# Designing a minibinder for catechol 1,2-dioxygenase 2 from Enhygromyxa salina

Target sequence: MPGDVITRRGFMGLTLGAASTALTACARDSDPMTSVDAILAGTCEPPPPDGTCTVTAQDIEGPYYLPASPERSELDTVGDEGVALALSGVVTDASCTPLLDTIVEVWHADPSGAYDNSPTMNYRGWVRTGVEGIYAFTTLVPGRYLNGDTLRPSHIHFKVWRDGAPVLTSQIYFADDPQLDDDPWAEPARTVCLERDGEGVSAVFDITLA

Starting binder: EITVKLYIINYKKGISDYLEVDEDIDLDDVDSKTYEIDGEEKTKAELDDEDYFFIAAAYDENGNLLDRETL

Predicted complex (target, then binder):
Amino acid sequence: MPGDVITRRGFMGLTLGAASTALTACARDSDPMTSVDAILAGTCEPPPPDGTCTVTAQDIEGPYYLPASPERSELDTVGDEGVALALSGVVTDASCTPLLDTIVEVWHADPSGAYDNSPTMNYRGWVRTGVEGIYAFTTLVPGRYLNGDTLRPSHIHFKVWRDGAPVLTSQIYFADDPQLDDDPWAEPARTVCLERDGEGVSAVFDITLA
Amino acid sequence: EITVKLYIINYKKGISDYLEVDEDIDLDDVDSKTYEIDGEEKTKAELDDEDYFFIAAAYDENGNLLDRETL
């Protein structure tokens, strides 16, 4: 049993991959590119659809939520440097029926790991789903930051609202992030693949409401 | 019918620190009112000097955010 789960990206030390010389010049530990490179070196493949919708679990709000963020699908409003991320998904009920008129609100750290609490509210916003239940944001991959002594993995906080009431607060994580094993909140059901998408990355996270 | 809420947000503490004002405030009076923060009553001008900002947020009868404005 234990040996069956050695899917560690850790065989990345397997060697050297031939393109090693290109990366030698850019070793920046706090750089979001370094975090994304580690994630993309993994073997994550999105599972094929299986026709089921499992209710998405609640998670903590954390200490960085701000109310009344703007309606906004393009979350980098200042032109920061970072890795472009396209996040999307479908909001459904447990019968896999798409839910319209549903607010998906997100907030996350900038590429350096800092949250914007200023009036700009950068990397904060919400969108409303239509008849297909689809939500989508364009942003930058969130940076890592310390919570106490623990470096948090890259993650996105979200709330879902229906009829003016919050119905779900949770977090999205990315597979093969080296910080996942040490994080007290990350769980496989809310961990999705980052996939190369042009010059950036994309992720799909479907939300199922009770 | 429209409900307007005020939020008073501190942006220098490193974590989110905000207050929802729990009364029906006429927006014309925002500058002249005082607000209780950490046991002290302060005006908007004093709070602006202490790295706060104000958001007026309008909600519909179902609680959906319709509009917002930094004051």

Every structure and outcome here is a computed prediction, and no binding was measured.

## Leu65Asn

The binder's loop residue Leu65 rests against the target's Ala68 and Trp126. Does the Leu65Asn variant hold on more tightly?

Prediction: Seemingly not; its grip stays similar. The pose shifts, and Asn65 keeps only the Trp126 contact, which may be enough. The starting design remains the running best.

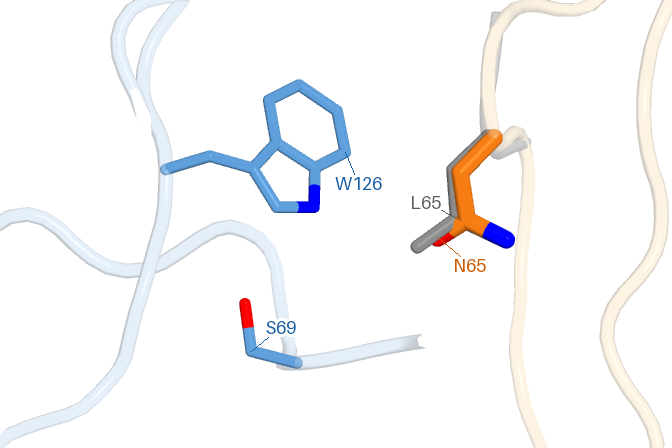
Leu65Asn near target Ser69 and Trp126, with the old side chain gray, the new one orange and target residues blue. In every panel, a dashed line is a polar contact in that particular model; a bond that most other predictions lack is treated as absent in the text.

## Val21Ser

Val21, in the binder's second strand, has no lasting target contact. Does Val21Ser tend to improve or spoil binding?

Prediction: It tends to improve it, and becomes the running best. Ser21 makes no steady contact either. Binder Arg68 gains target Ser69, while two hydrogen bonds disappear elsewhere, so the contacts leave the gain unexplained.

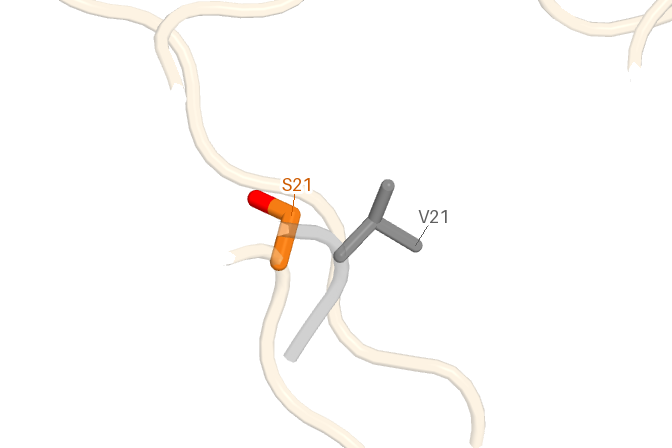
Val21Ser, with no target residue close enough to draw.

## Phe53Trp

Phe53, in the binder's fifth strand, lies against target Asn117, Ser118 and Pro119. What affinity change is expected for Phe53Trp?

Prediction: A large decrease. No reliable pose emerges. The bigger ring may fit poorly in this version of the binder.

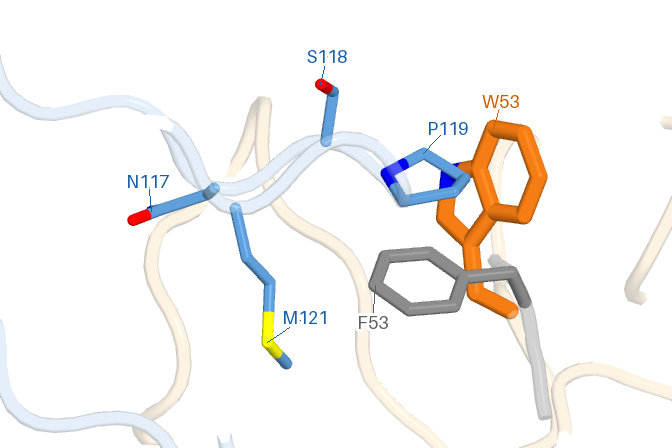
Phe53Trp overlaid on the earlier pose, beside target Asn117, Ser118, Pro119 and Met121.

## Asn62Lys + Arg68Phe

The binder's loop residue Asn62 grazes target Asp163 and Gly164. Its Arg68, in strand six, hydrogen-bonds to the target's Ala68 backbone and contacts Ser69 and Pro70. Does this variant grip more tightly?

Prediction: Seemingly not; its grip loosens sharply, leaving no dependable pose. Phenylalanine cannot make arginine's hydrogen bond, though either substitution could be responsible.

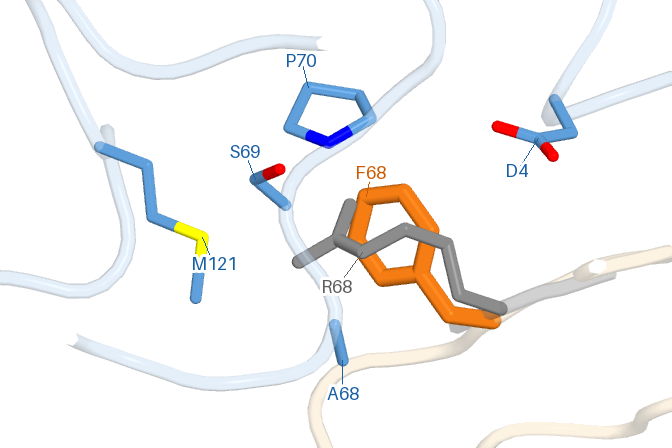
Arg68Phe near target Ala68, Ser69 and Pro70.

## Ile55Gln + Gly63Tyr

Binder Ile55, in strand five, brushes target Pro67, Ala68 and Met121, while loop residue Gly63 skims target Gly164. Does this pair help or harm binding?

Prediction: It harms it greatly, and the placement becomes uncertain. Glutamine may be too polar for that nonpolar patch, or tyrosine too bulky for the loop.

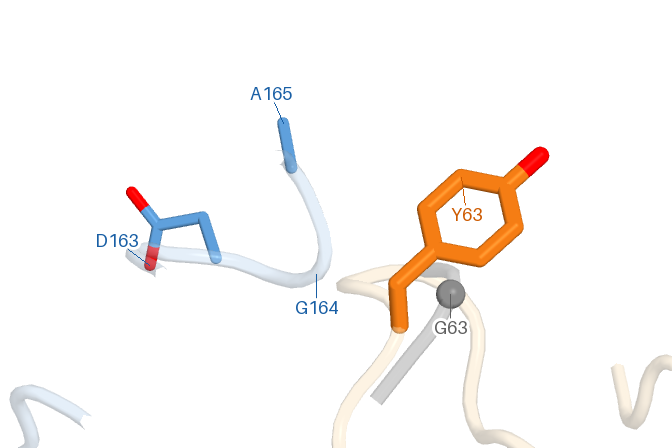
Gly63Tyr overlaid on the earlier pose, near target Asp163, Gly164 and Ala165.

## Tyr59Asp + Gly63Asp

Binder Tyr59, in strand five, lightly touches target Ala68, and Gly63 sits by target Gly164. How should affinity change with aspartate at both?

Prediction: A steep decrease, with no credible pose. Both variants replacing Gly63 fare badly, hinting that the loop needs glycine's flexibility, but neither changes it alone.

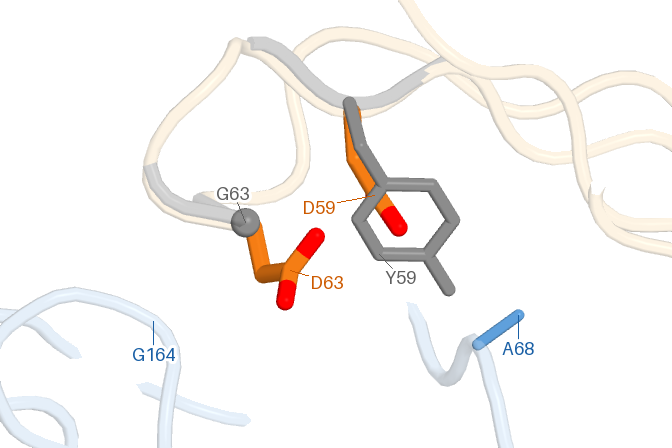
Tyr59Asp + Gly63Asp near target Ala68 and Gly164.

## Ile15Glu + Tyr18Ser

The binder's loop residue Ile15 contacts target Pro63, and Tyr18, in strand two, lies against target Pro67. Does this variant hold on better?

Prediction: Seemingly not; its grip loosens. In a shifted pose, Glu15 only grazes target Leu66, Ser18 has no steady partner, and binder Tyr11 loses target Ser118 and Pro119. Removing an aromatic ring from a proline is a plausible cost, though not isolated here.

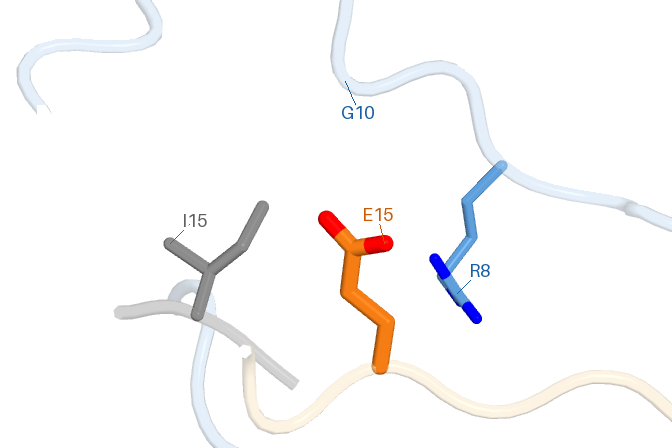
Ile15Glu near target Arg8 and Gly10, with the old binder overlaid on the new pose.

## Phe53Asp

Binder Phe53 still covers target Asn117, Ser118 and Pro119. Does Phe53Asp tend to improve or spoil binding?

Prediction: It tends to spoil it badly, and no convincing complex forms. A small, charged side chain probably cannot replace a ring against proline.

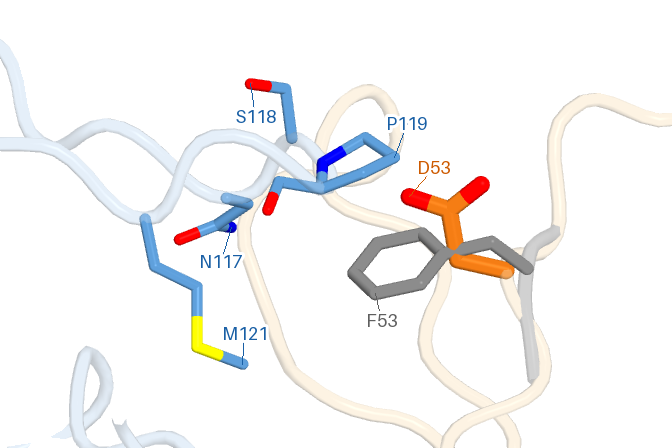
Phe53Asp overlaid on the earlier pose, beside target Asn117, Ser118, Pro119 and Met121.

## Ile55Met + Thr70Val

Binder Ile55 only just reaches target Pro67, Ala68 and Met121, while Thr70, in strand six, meets target Pro119. What is the expected affinity change?

Prediction: An increase, making this the running best. The pose shifts, Met55 settles against target Ala68 and Met121, and Val70 retains Pro119. Methionine's reach and valine's lack of a hydroxyl could both suit these nonpolar partners.

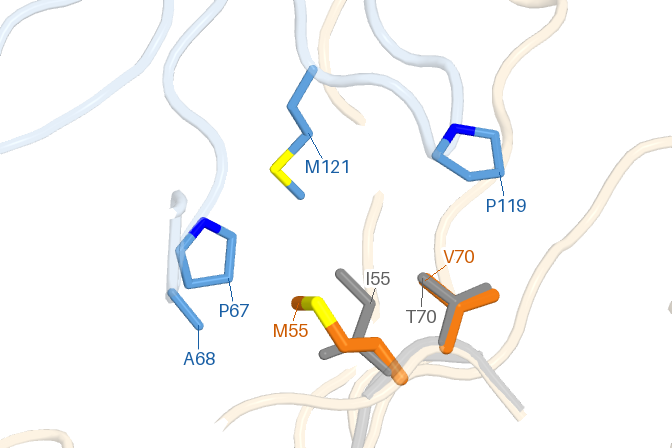
Ile55Met + Thr70Val near target Pro67, Ala68, Pro119 and Met121, with the old binder overlaid on the new pose.

## Ile15Val + Arg68Pro

Binder Ile15 now contacts target Pro63 and Tyr64, and its backbone hydrogen-bonds to Asn117. Binder Arg68 bonds to the target's Ala68 backbone and touches Ser69 and Pro70. Does this variant bind more tightly?

Prediction: Seemingly not; its hold weakens. Val15 touches target Thr15 and Pro63, and the new proline meets arginine's three partners. Both hydrogen bonds are gone, however, and either loss could matter.

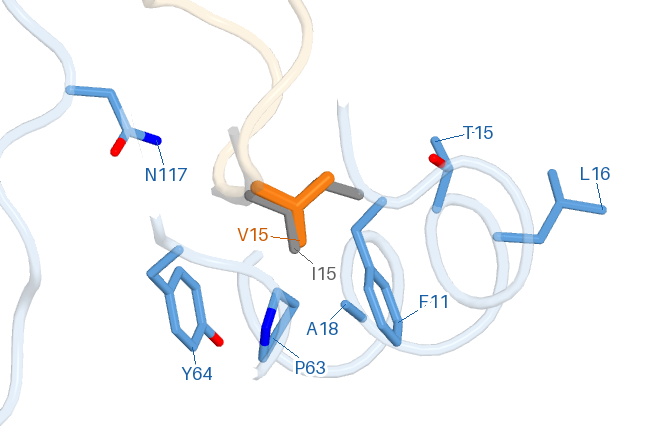
Ile15Val near target Thr15, Pro63, Tyr64 and Asn117.

## Ile9Gln

Ile9, in the binder's first strand, nestles against target Leu66. Is Ile9Gln likely to help or hurt binding?

Prediction: It tends to hurt. Gln9 merely brushes target Leu66, Pro67 and Met121, and binder Asn64 loses its hydrogen bond to target Gly164. A polar amide seems a poor partner for leucine.

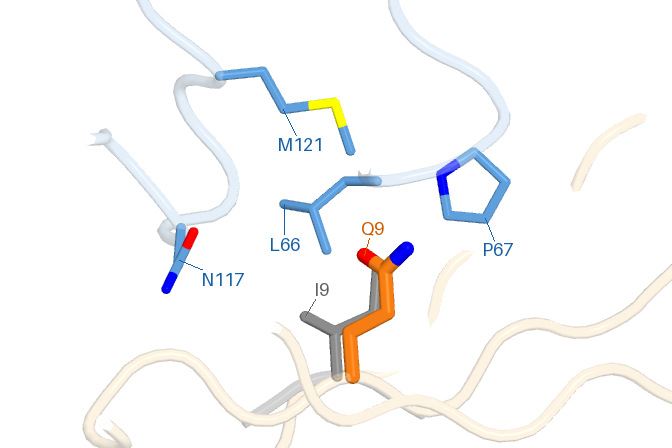
Ile9Gln near target Leu66, Pro67, Asn117 and Met121.

## Met55Glu

Binder Met55 sits against target Ala68 and Met121. What affinity change is expected for Met55Glu?

Prediction: A large decrease, without a trustworthy pose. Burying a charge against nonpolar residues is probably costly, consistent with the earlier glutamine variant.

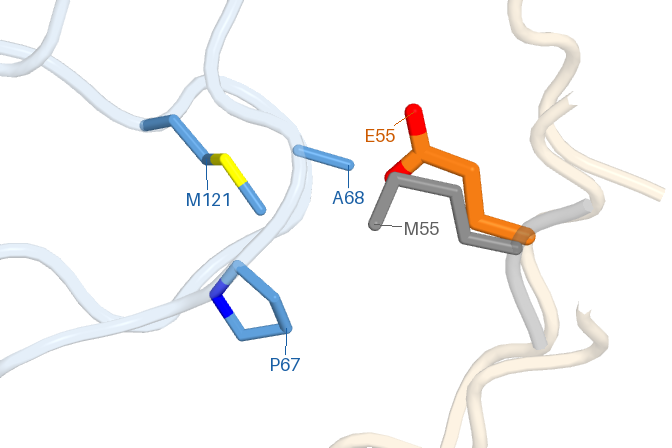
Met55Glu overlaid on the earlier pose, near target Pro67, Ala68 and Met121.

## Glu20Tyr + Phe53Glu

Binder Glu20, in strand two, pairs backbones with target Thr7 and forms a salt bridge with Arg9. Binder Phe53 covers target Ser118 and Pro119. Does this variant hold on more firmly?

Prediction: Seemingly not; its grip is far looser and its position unresolved. Tyrosine cannot keep the salt bridge, and glutamate puts an acid where aspartate fared badly. Either could suffice.

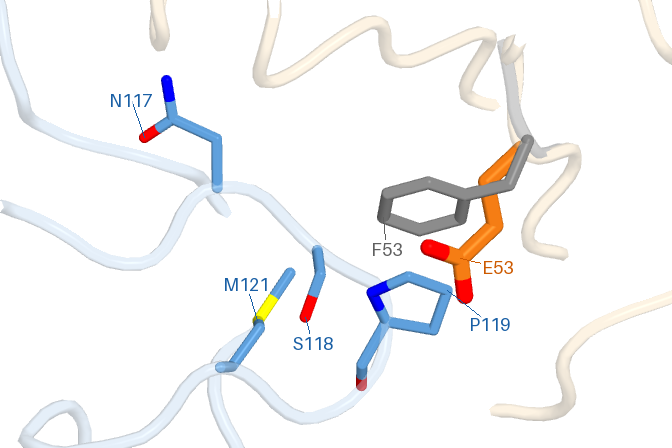
Phe53Glu overlaid on the earlier pose, beside target Asn117, Ser118, Pro119 and Met121.

## Leu65Ala

In the running best, binder Leu65 contacts target Ala68. Does Leu65Ala tend to improve or spoil binding?

Prediction: It tends to spoil it severely. Ala65 has no lasting contact, the pose shifts, and binder Ile15 and Ser16 lose interactions with target Pro63. Since asparagine was tolerated in the starting design, size may matter more here than hydrophobicity.

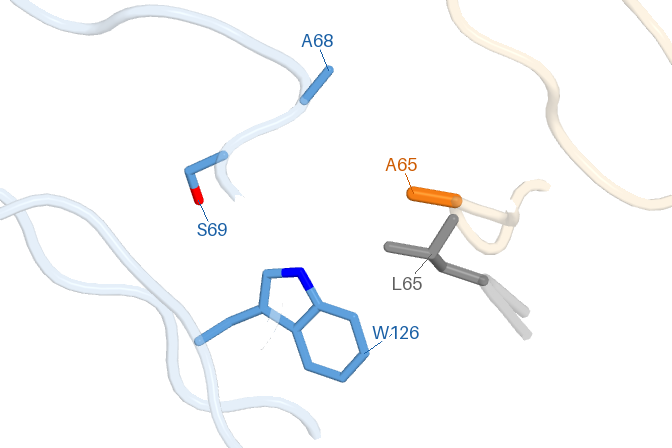
Leu65Ala near target Ala68, Ser69 and Trp126.

## Tyr11Met

The binder's loop residue Tyr11 leans on target Asn117 and Ser118. How is Tyr11Met expected to change affinity?

Prediction: A sharp decrease, with no well-defined placement. Flexible methionine may not reproduce the flat surface that tyrosine offers this target loop.

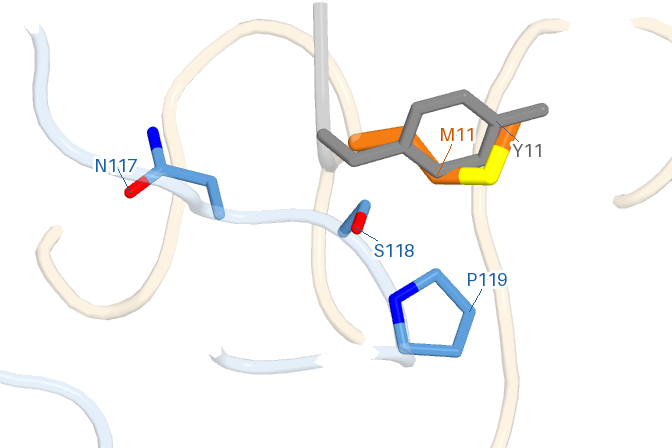
Tyr11Met overlaid on the earlier pose, beside target Asn117, Ser118 and Pro119.

## Ile15Glu + Phe53Trp

Binder Ile15 contacts target Pro63 and Tyr64, with a backbone hydrogen bond to Asn117. Binder Phe53 rests on target Ser118 and Pro119. Does this variant hold on more tightly?

Prediction: Seemingly yes, by a wide margin, and it becomes the running best. Glu15 keeps Pro63 and Tyr64. Trp53 adds target Met121 and a hydrogen bond to the Asn117 backbone, something phenylalanine's ring cannot donate. Binder Lys12 and Ser16 also gain hydrogen bonds to Asn117.

Both substitutions appeared in losing variants earlier. Their pairing, the retained Tyr18, or the arrival of Met55 and Val70 may explain the reversal.

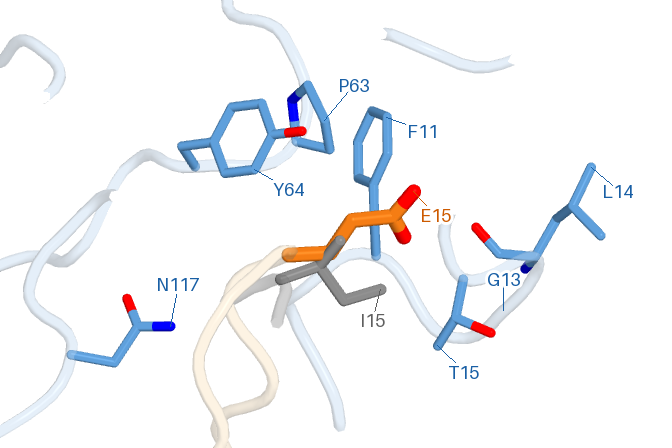
Ile15Glu near target Pro63, Tyr64 and Asn117.

## Ser21Phe + Val70Leu

Binder Ser21 now grazes target Val5 and Ile6, and Val70 contacts target Pro119. Does this pair improve or spoil binding?

Prediction: It tends to spoil it. Leu70 keeps Pro119, but Phe21 finds no steady partner. Binder Tyr18 loses target Arg9 and Leu66, and binder Leu19 loses target Ile6. Added bulk may disturb the second strand, though the two effects cannot be separated.

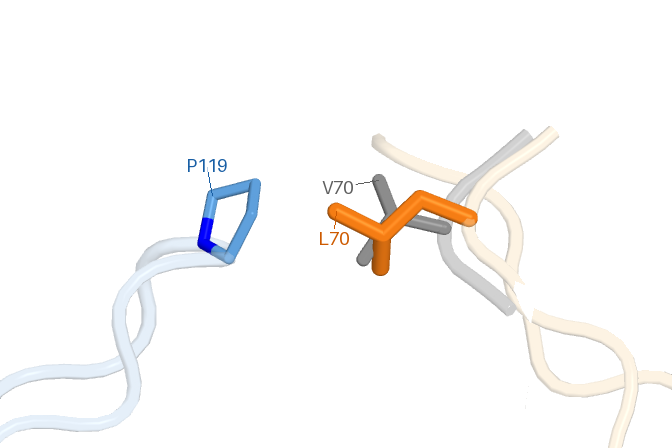
Val70Leu beside target Pro119.

## The overall best design

The best design carries Ile15Glu + Val21Ser + Phe53Trp + Ile55Met + Thr70Val. It is predicted to bind far better than the start, with a confidently modelled interface.

Final binder: EITVKLYIINYKKGESDYLESDEDIDLDDVDSKTYEIDGEEKTKAELDDEDYWFMAAAYDENGNLLDREVL

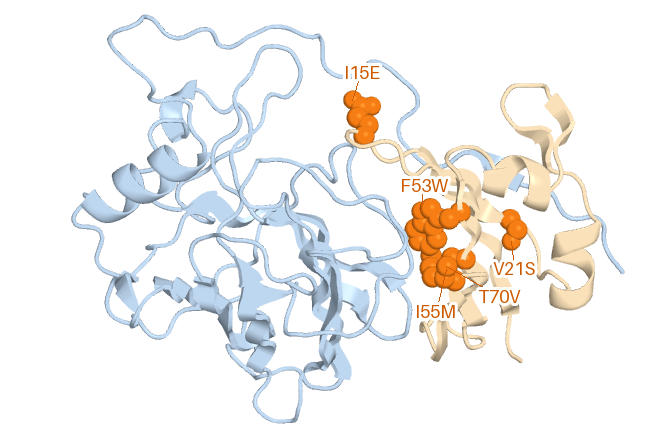
The final complex, with the target pale blue, the binder pale orange and changed side chains as orange spheres.

## What this target wants from a binder

The predictions favor aromatic rings at binder positions 11 and 53, against the target's Asn117–Pro119 loop. Tryptophan suits position 53 only in context, alongside Glu15, Met55 and Val70. Around target Leu66, Pro67, Ala68 and Met121, they favor nonpolar Ile9 and Met55, probably Tyr18, and something larger than alanine at 65.

Polar contacts complete the modelled interface. Binder Ser16 and Arg68 hydrogen-bond to the target's backbone, while binder Tyr18, Glu20 and Asp22 pair backbones with its N-terminal segment. Binder acids at 17, 20, 22 and 38 meet target Arg8 and Arg9.

The predictions argue against acids at 53 or 55, glutamine at 9 and methionine at 11. More tentatively, since the evidence comes from paired substitutions, they favor keeping Gly63 and Arg68 and avoiding bulk at 21.